The target is a DUF2480 family protein from Saprospirales, possibly a single domain of a longer chain.

Target sequence: MSNSNPPLVNKVAASGLITLKLEEFWPNVELAELDIKDYLFKELLLREKDFREAMKEHDWAQYEGKVLLVYCSTDAIIPMWAYMLIASHAAPHAQDVFQGRPEDYYRTFFTQKLHALDLEKYQDQRVILKGCTDGKAIPPQAYLELTKRLRPVAKSIMFGEPCSTVPIFKRPRNK

Starting design, a helical minibinder of 69 residues: MEEVRRRVLALLAEGSREAFREAYRAFRRFVNESMGLSPEEEEALYELYETIRRVLRERGAAEILGEIQ

Folding the sequences together gives this model.
């Protein structure tokens, strides 16, 4: 009769647990902002001639190595050609140009990044999405997208820390 | 310019929520499509925009001021 006392095993390691740390996807970029409000006539109207002159005089080189965020902080109507003009000037300098605020950028970034995630290594694995993110403000959208992408392939999905997890999904046993 | 102004003012006078939305959409389209406006035309556009904003706020429809479509 074989000895039925198996060695003590770290349940996390023996079960094929994978800890996924969303902060590791954080973009390594510096953000810069251009608020179109600063160019409005009487806070409401973008005047074409004045705006074209301002864009010619703007120091676009300051955006080298940065993602330029473009938005208007008021509800003024901004014509589409104004965004096109900004992008035309910024493209040779900025690493990227994005319409929105920092939270919009991170939401879009994580959605795209996690939508493209290679799922092979998570197939039939138990996955913990780590709760502590070292001060990174990971958007809730990242957790939604990742869970959506993992559910078809993972054995289970949990949130939290190794010693204290919240179960999210567990694949039923095959019969 | 005068055509868009006339249309917008008529829609604001109708006073329904659908008319307000249509007035704002017509104005937004004109702003997006217009180029080469004279200083006088720009001032008239500013005044029309102020009128739209005032009417929508007074009528409790300020949420329309930000719609994309």
């Amino acid at each position: 009769m074989s000895n039925s006392n198996p060695p003590l095993v770290n349940k996390v390691a023996a079960s094929g647990l994978i800890t996924l740390k969303l902060e590791e996807f954080w973009p390594n970029v510096e953000l810069a902002e251009l608020d179109i409000k600063d160019y409005l006539f009487k806070e409401l109207l973008l005047r074409e001639k004045d705006f074209r002159e301002a864009m010619k005089e703007h120091d676009w080189a300051q955006y080298e190595g940065k993602v330029l965020l473009v938005y208007c902080s008021t509800d003024a109507i901004i014509p589409m050609w104004a965004y096109m003009l900004i992008a035309s000037h910024a493209a040779p300098h900025a690493q990227d140009v994005f319409q929105g605020r920092p939270e919009d950028y991170y939401r879009t970034f994580f959605t795209q990044k996690l939508h493209a995630l290679d799922l092979e290594k998570y197939q039939d694995q138990r996955v913990i999405l780590k709760g502590c993110t070292d001060g990174k403000a990971i958007p809730p959208q990242a957790y939604l997208e990742l869970t959506k992408r993992l559910r078809p392939v993972a054995k289970s999905i949990m949130f939290g820390e190794p010693c204290s997890t919240v179960p999210i999904f567990k694949r039923p046993r095959n019969k | 310019m005068e055509e868009v102004r006339r249309r917008v003012l008529a829609l604001l006078a109708e006073g329904s929520r659908e008319a307000f939305r249509e007035a704002y959409r017509a104005f937004r389209r004109f702003v997006n499509e217009s180029m080469g406006l004279s200083p006088e035309e720009e001032e008239a556009l500013y005044e029309l925009y102020e009128t739209i904003r005032r009417v929508l706020r007074e009528r409790g429809a300020a949420e329309i001021l930000g719609e994309i479509q």

The site spanned two mostly loop segments of the target. One ran from Phe41 to Glu48, with three leucines between the charged Lys42 and Arg47. The other ran from Asp75 to Trp81 and was largely hydrophobic, with Ile77 near its middle. The binder faced them mainly with helices 2 and 3 and the loop between.

All structures and binding outcomes here came from a model, and none was measured. Each mutant was built on and compared with the baseline, the best design up to that point.

## Mutant 1

With Asn32Asp and Glu43Arg, the binder was predicted to bind far less avidly, and no reliable complex emerged. Asn32, on helix 2, had packed against the target's Met80 and hydrogen-bonded to its backbone. Glu43, on helix 3, had formed a salt bridge with the target's Lys42. Aspartate lacks asparagine's side-chain hydrogen-bond donor, and arginine would face a like charge, so either edit could have been responsible.

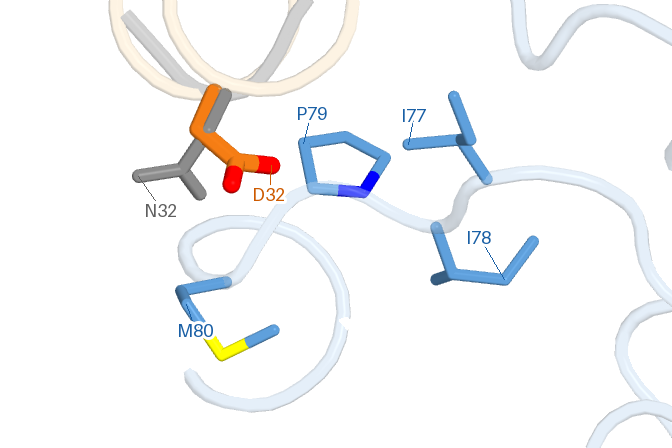
Asn32Asp overlaid on the baseline pose near target Ile77, Pro79 and Met80, with the old side chain gray, the new one orange and target residues blue. These views use one predicted model apiece and draw its polar contacts as dashes; only those that persist from model to model count as bonds in the text.

## Mutant 2

Next came Arg28Ser, Glu42Lys, Tyr49Phe and Leu65Gln. Predicted affinity fell sharply, and the binder's placement became uncertain. Arg28 had rested on target Ile77, while Leu65 only grazed target Asp75. Glu42Lys reversed a charge paired with the target's Arg47. Tyr49Phe kept the ring that had covered target Leu44 and Ile77 but removed the hydroxyl, the likely source of a hydrogen bond to the Asp75 backbone. The four effects could not be separated.

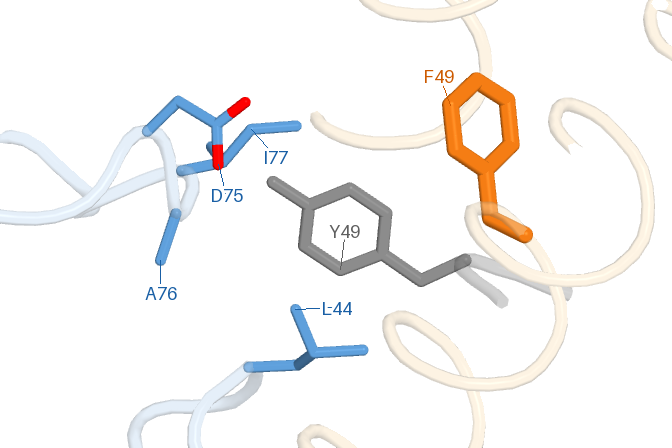
Tyr49Phe overlaid on the baseline pose beside target Leu44, Asp75 and Ile77.

## Mutant 3

For this binder, Glu14Gln with Arg28Ala was predicted to help binding, and the mutant became the baseline. Position 14, on helix 1, had no lasting target contact before or after. At position 28, alanine still packed against the target's Ile77. A methyl group may have suited that hydrophobic neighbour better than a long, charged chain, though neither edit was tried alone.

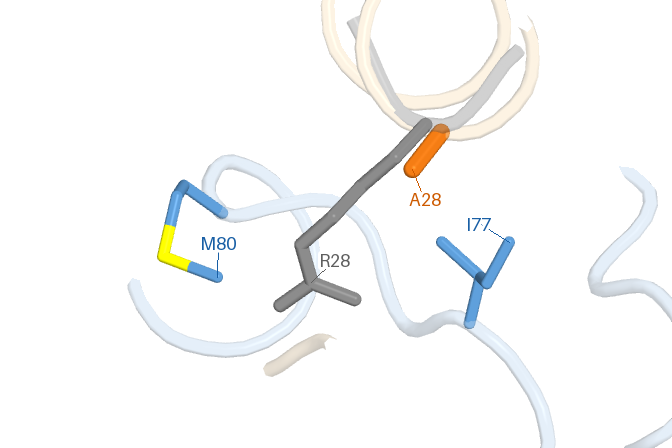
Arg28Ala beside target Ile77 and Met80.

## Mutant 4

With Glu43Arg and Leu45Thr, the modelled binder held the target less avidly. Arg43 lost the salt bridge to target Lys42 and found no other partner. The binder's Thr45 still met the target's Leu45, though with a shorter side chain. Since Glu43Arg was compatible with a defined complex here, suspicion for mutant 1 shifted somewhat toward Asn32Asp.

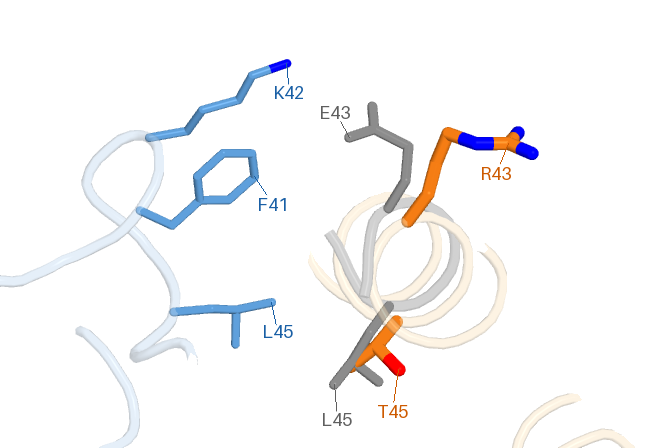
Leu45Thr and Glu43Arg near target Phe41, Lys42 and Leu45.

## Mutant 5

Val31Ala and Glu43Met followed. Predicted affinity was much lower, with no dependable binding mode. Val31, on helix 2, had packed against target Ile77, and alanine may have left a gap there. Methionine at position 43 could not maintain the salt bridge to target Lys42.

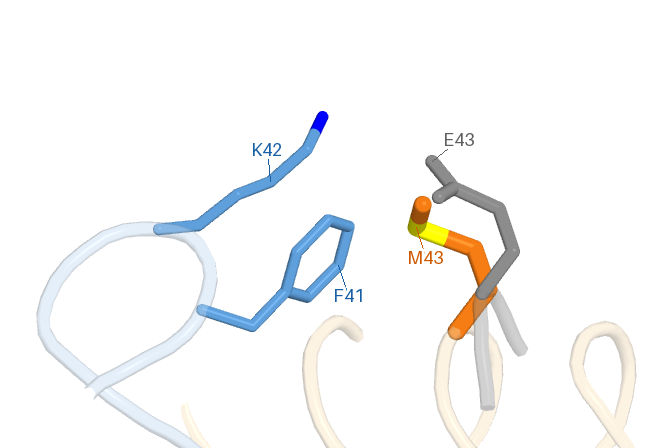
Glu43Met near target Phe41 and Lys42.

## Mutant 6

For this binder, Leu45Arg with Leu65Pro was expected to hinder binding. Arg45 traded packing on the target's Leu45 for a hydrogen bond to the backbone of its Leu46, while the binder's Val31 picked up target Leu45 and Pro79. Pro65 remained at the fringe of target Asp75, but proline may have disturbed helix 4. The added contacts did not bring a better result.

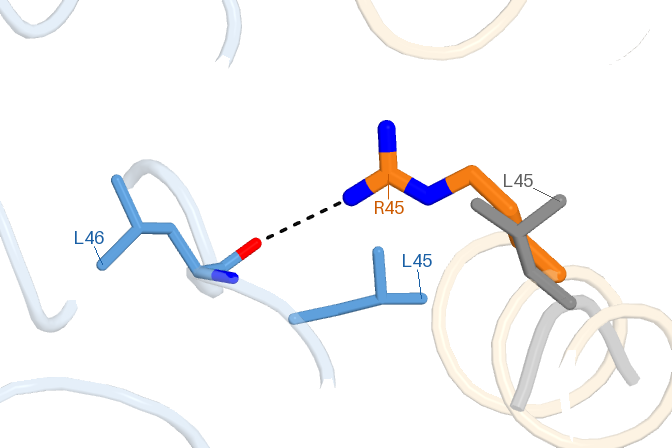
Leu45Arg beside target Leu45 and Leu46.

## Mutant 7

With Tyr24Phe and Tyr46Lys, the binder was predicted to bind far more weakly and could not be placed with confidence. Tyr24, on helix 2, had lain against target Ile77, and phenylalanine preserved its ring. Tyr46Lys was the more drastic edit. It removed a helix 3 ring that spanned target Phe41, Lys42 and Leu44, and put a positive charge near that lysine, making it the likelier cause.

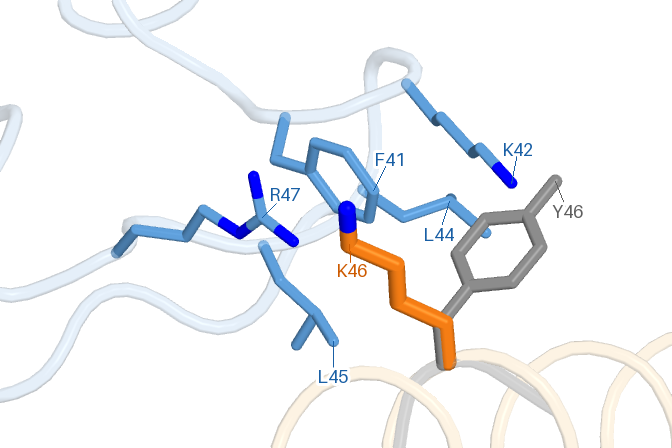
Tyr46Lys overlaid on the baseline pose near target Phe41, Lys42 and Leu44.

## Mutant 8

Tyr49Leu and Glu50Tyr were introduced together. Computed affinity worsened. In the baseline, Tyr49 packed against target Leu44, Leu45 and Ile77 and hydrogen-bonded to the backbones of Asp75 and Ile77. Leucine kept only the Leu44 contact, so this position no longer bridged the two target segments. Tyr50 also gave up the contact that glutamate had made with Leu44.

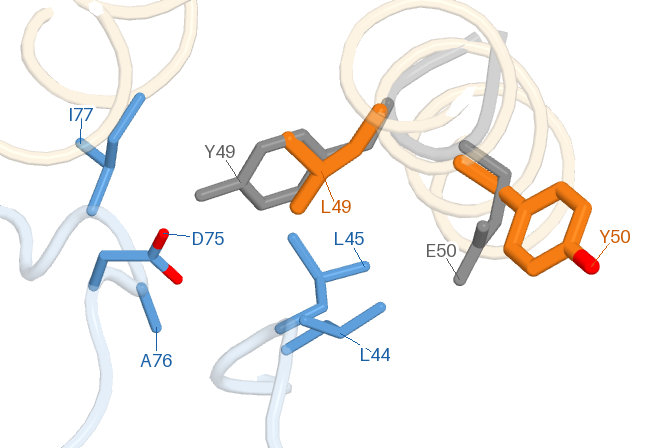
Tyr49Leu and Glu50Tyr near target Leu44, Leu45, Asp75 and Ile77.

## Mutant 9

For this binder, Val31Ser with Asn32Asp was predicted to hinder binding severely, leaving no credible complex. Serine replaced a branched hydrophobe on target Ile77 with a small polar group, and aspartate put a charge where asparagine had bonded to the Met80 backbone. Both were plausibly costly against such a nonpolar stretch, echoing mutants 1 and 5.

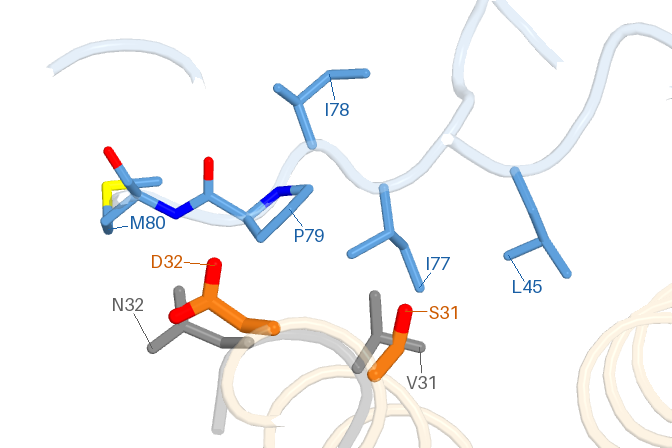
Asn32Asp and Val31Ser overlaid on the baseline pose near target Leu45, Ile77, Pro79 and Met80.

## Mutant 10

With Val31Trp and Gln69Ile, the binder was expected to bind less avidly. Trp31 reached target Leu45, Leu46, Ile77 and Pro79 and hydrogen-bonded to the Ile77 backbone. However, the binder's own Leu45 and Tyr49 both lost the target's Leu45, suggesting that the indole crowded them out. At the C-terminus, Ile69 lost glutamine's faint contact with target Ala76, Ile77 and Ile78.

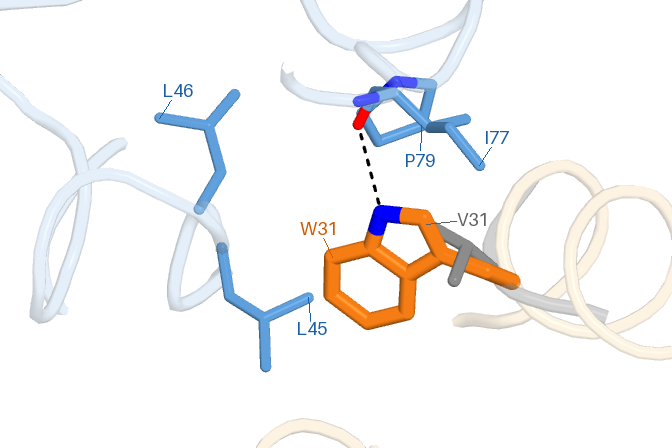
Val31Trp among target Leu45, Leu46, Ile77 and Pro79.

## Mutant 11

This mutant carried Gly36Tyr, Tyr46Trp, Glu50Ser and Gln69Glu. Predicted affinity dropped steeply, and the docking was unresolved. The backbone of Gly36, in the connecting loop, had hydrogen-bonded to target Glu48, and tyrosine may not have allowed the same loop shape. Tryptophan may have been too large for Tyr46's place on target Phe41, Lys42 and Leu44. Glu50 had touched target Leu44, and Gln69 was peripheral. No single edit could be blamed.

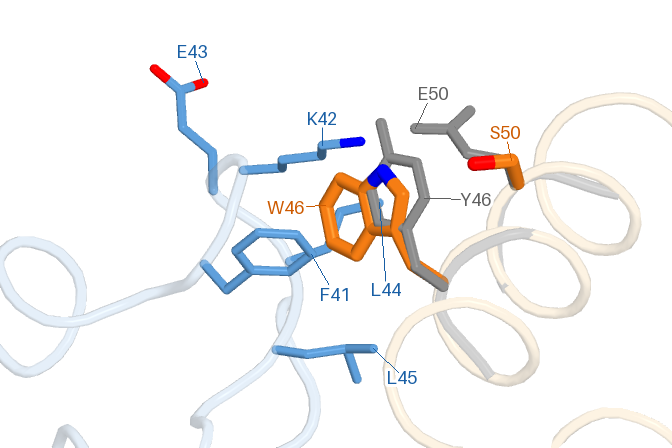
Tyr46Trp and Glu50Ser overlaid on the baseline pose near target Phe41, Lys42 and Leu44.

## Mutant 12

For this binder, Glu42Arg, Tyr49Ile, Arg53Gln and Ile68Phe were predicted to hinder binding greatly, and no trustworthy pose remained. The first three all altered helix 3. Arg42 would likely repel target Arg47, Ile49 lacked tyrosine's reach and hydroxyl, and Gln53 could not keep arginine's salt bridge to target Asp75. Ile68 had made no regular target contact.

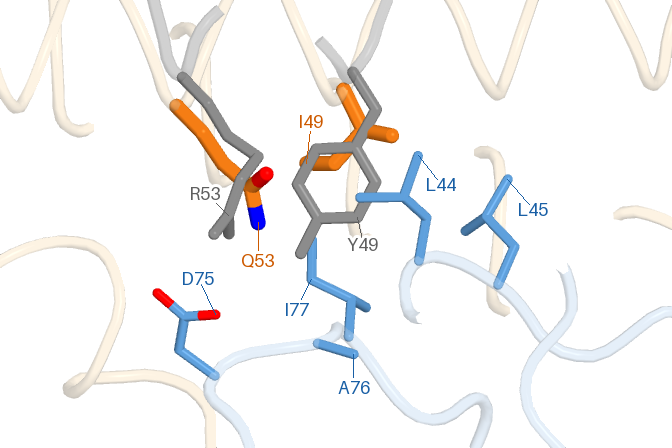
Tyr49Ile and Arg53Gln near target Leu44, Asp75 and Ile77.

## Mutant 13

With Val31Met and Tyr49Leu, the modelled binder bound less avidly. Met31 kept target Ile77 and added Leu45, but Leu49 again touched only Leu44 and made neither backbone hydrogen bond. The same loss had accompanied a different partner edit in mutant 8, which pointed to Tyr49Leu as the shared liability.

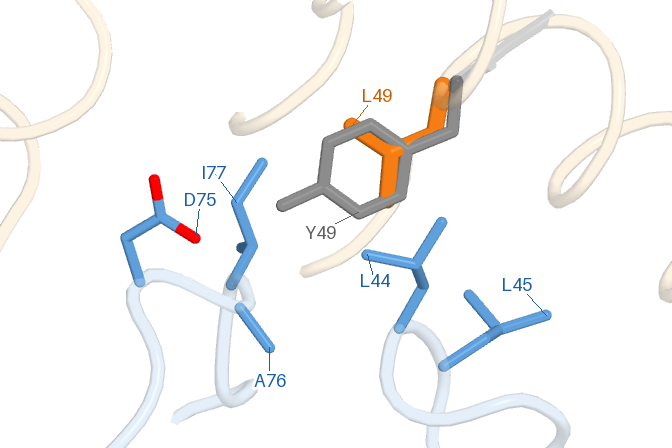
Tyr49Leu beside target Leu44, Leu45, Asp75 and Ile77.

## Mutant 14

Glu43Asp was paired with Leu45Lys. Predicted affinity improved, and both edits entered the baseline. Asp43 formed its salt bridge with target Arg47 instead of Lys42, while the binder's Glu42 lost its own bridge to Arg47. Lys45 still packed on the target's Leu45, presumably through its aliphatic stem, which threonine had been too short to mimic and arginine had not used in that way.

Elsewhere, Val31 gained target Pro79 and Gln69 bonded to the Thr74 backbone, while Tyr49 lost its bond to Ile77 and Glu50 drew back from Leu44. These mixed shifts left the source of the gain unclear.

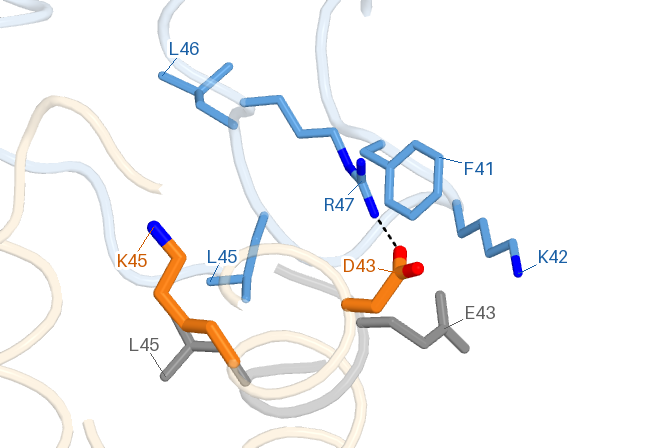
Glu43Asp and Leu45Lys near target Lys42, Leu45 and Arg47.

## Mutant 15

For this binder, Val31Ile with Arg53Gly was predicted to be about binding-neutral, so the baseline stood. Ile31 packed on target Ile77 and Pro79 as valine had. Gly53 gave up both target Leu44 and the Asp75 salt bridge. The binder's Tyr46 gained target Leu45, Phe27 lost Ile77, and Tyr49 moved its backbone hydrogen bond from Asp75 to Ile77. Arg53 thus appeared dispensable, unless isoleucine offset its loss.

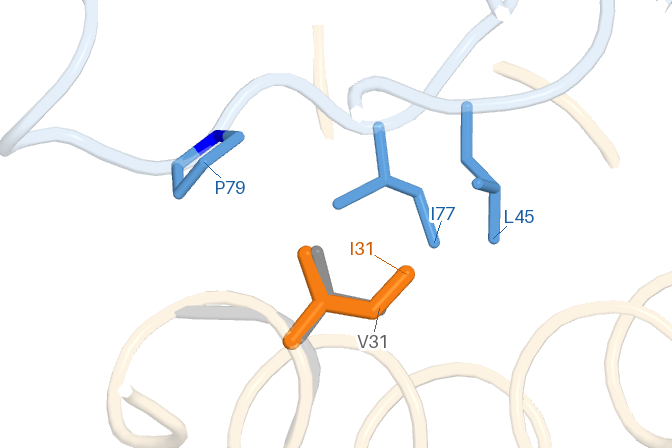
Val31Ile beside target Leu45, Ile77 and Pro79.

## Mutant 16

With Glu42Asp and Tyr49Trp, the binder was predicted to bind far less avidly. Asp42 kept its packing on target Arg47 and added a salt bridge, and the binder's Arg57 formed another with target Asp75. Trp49 packed on target Leu44, Asp75 and Ile77 but lost Leu45 and the backbone hydrogen bond. Tyrosine's particular fit probably mattered more than the extra charge pairs.

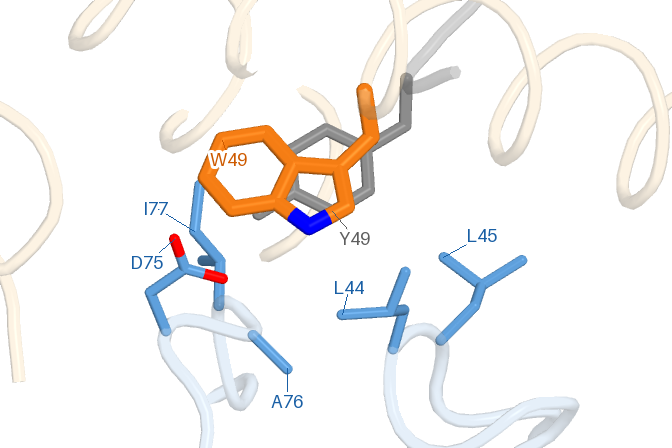
Tyr49Trp beside target Leu44, Leu45, Asp75 and Ile77.

## Mutant 17

Ser16Thr, Met35Leu, Glu50Val and Leu65Phe came together. Computed affinity rose, and all four were kept. Thr16 stayed clear of the target, and Val50 skimmed target Leu44 as glutamate had. Leu35, in the connecting loop, retained methionine's packing on target Glu48 and Trp81, while Phe65 turned a marginal touch on target Asp75 into packing. Val31 added target Leu45, Tyr49 switched its hydrogen bond from the Asp75 backbone to that of Ile77, and Gln69 released Thr74. Closer packing was a plausible explanation, though no edit could be singled out.

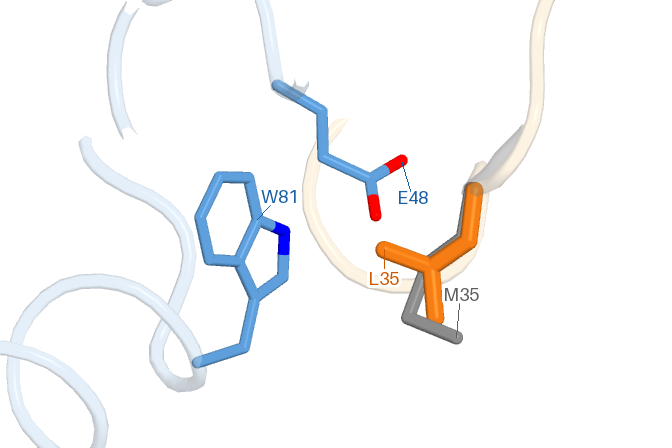
Met35Leu beside target Glu48 and Trp81.

## The final design

Mutant 17 was the best design overall, predicted to bind far better than the start and with a confidently modelled interface. It carried Glu14Gln, Ser16Thr, Arg28Ala, Met35Leu, Glu43Asp, Leu45Lys, Glu50Val and Leu65Phe.

Final sequence: MEEVRRRVLALLAQGTREAFREAYRAFARFVNESLGLSPEEEDAKYELYVTIRRVLRERGAAEIFGEIQ

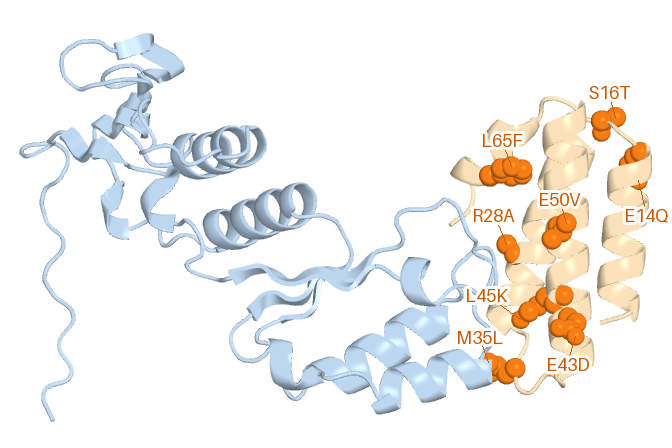
The whole final complex, with the target pale blue, the binder pale orange and side chains that differ from the start as orange spheres.

## What the target wants

The predictions favored a close hydrophobic fit around target Ile77, supplied by the binder's Tyr24, Phe27, a small Ala28 and a branched valine or isoleucine at 31. They favored tyrosine at 49, bridging both target segments with a backbone hydrogen bond, and at 46, covering target Phe41, Lys42 and Leu44. The best designs also kept Asn32 on target Met80, and Gly36 with leucine or methionine at 35 by target Glu48 and Trp81.

Toward the edges, the models favored acidic residues at binder positions 42 and 43 near target Arg47, a long stem such as lysine's at 45, and possibly phenylalanine at 65. Arg53 seemed negotiable.

The predictions argued against replacing Tyr49 or Tyr46, shrinking position 31 or enlarging it to tryptophan, placing aspartate at 32, and making 42 or 43 positive. Because every mutant combined edits, these preferences remained inferences, best supported at positions 31 and 49, which were varied repeatedly.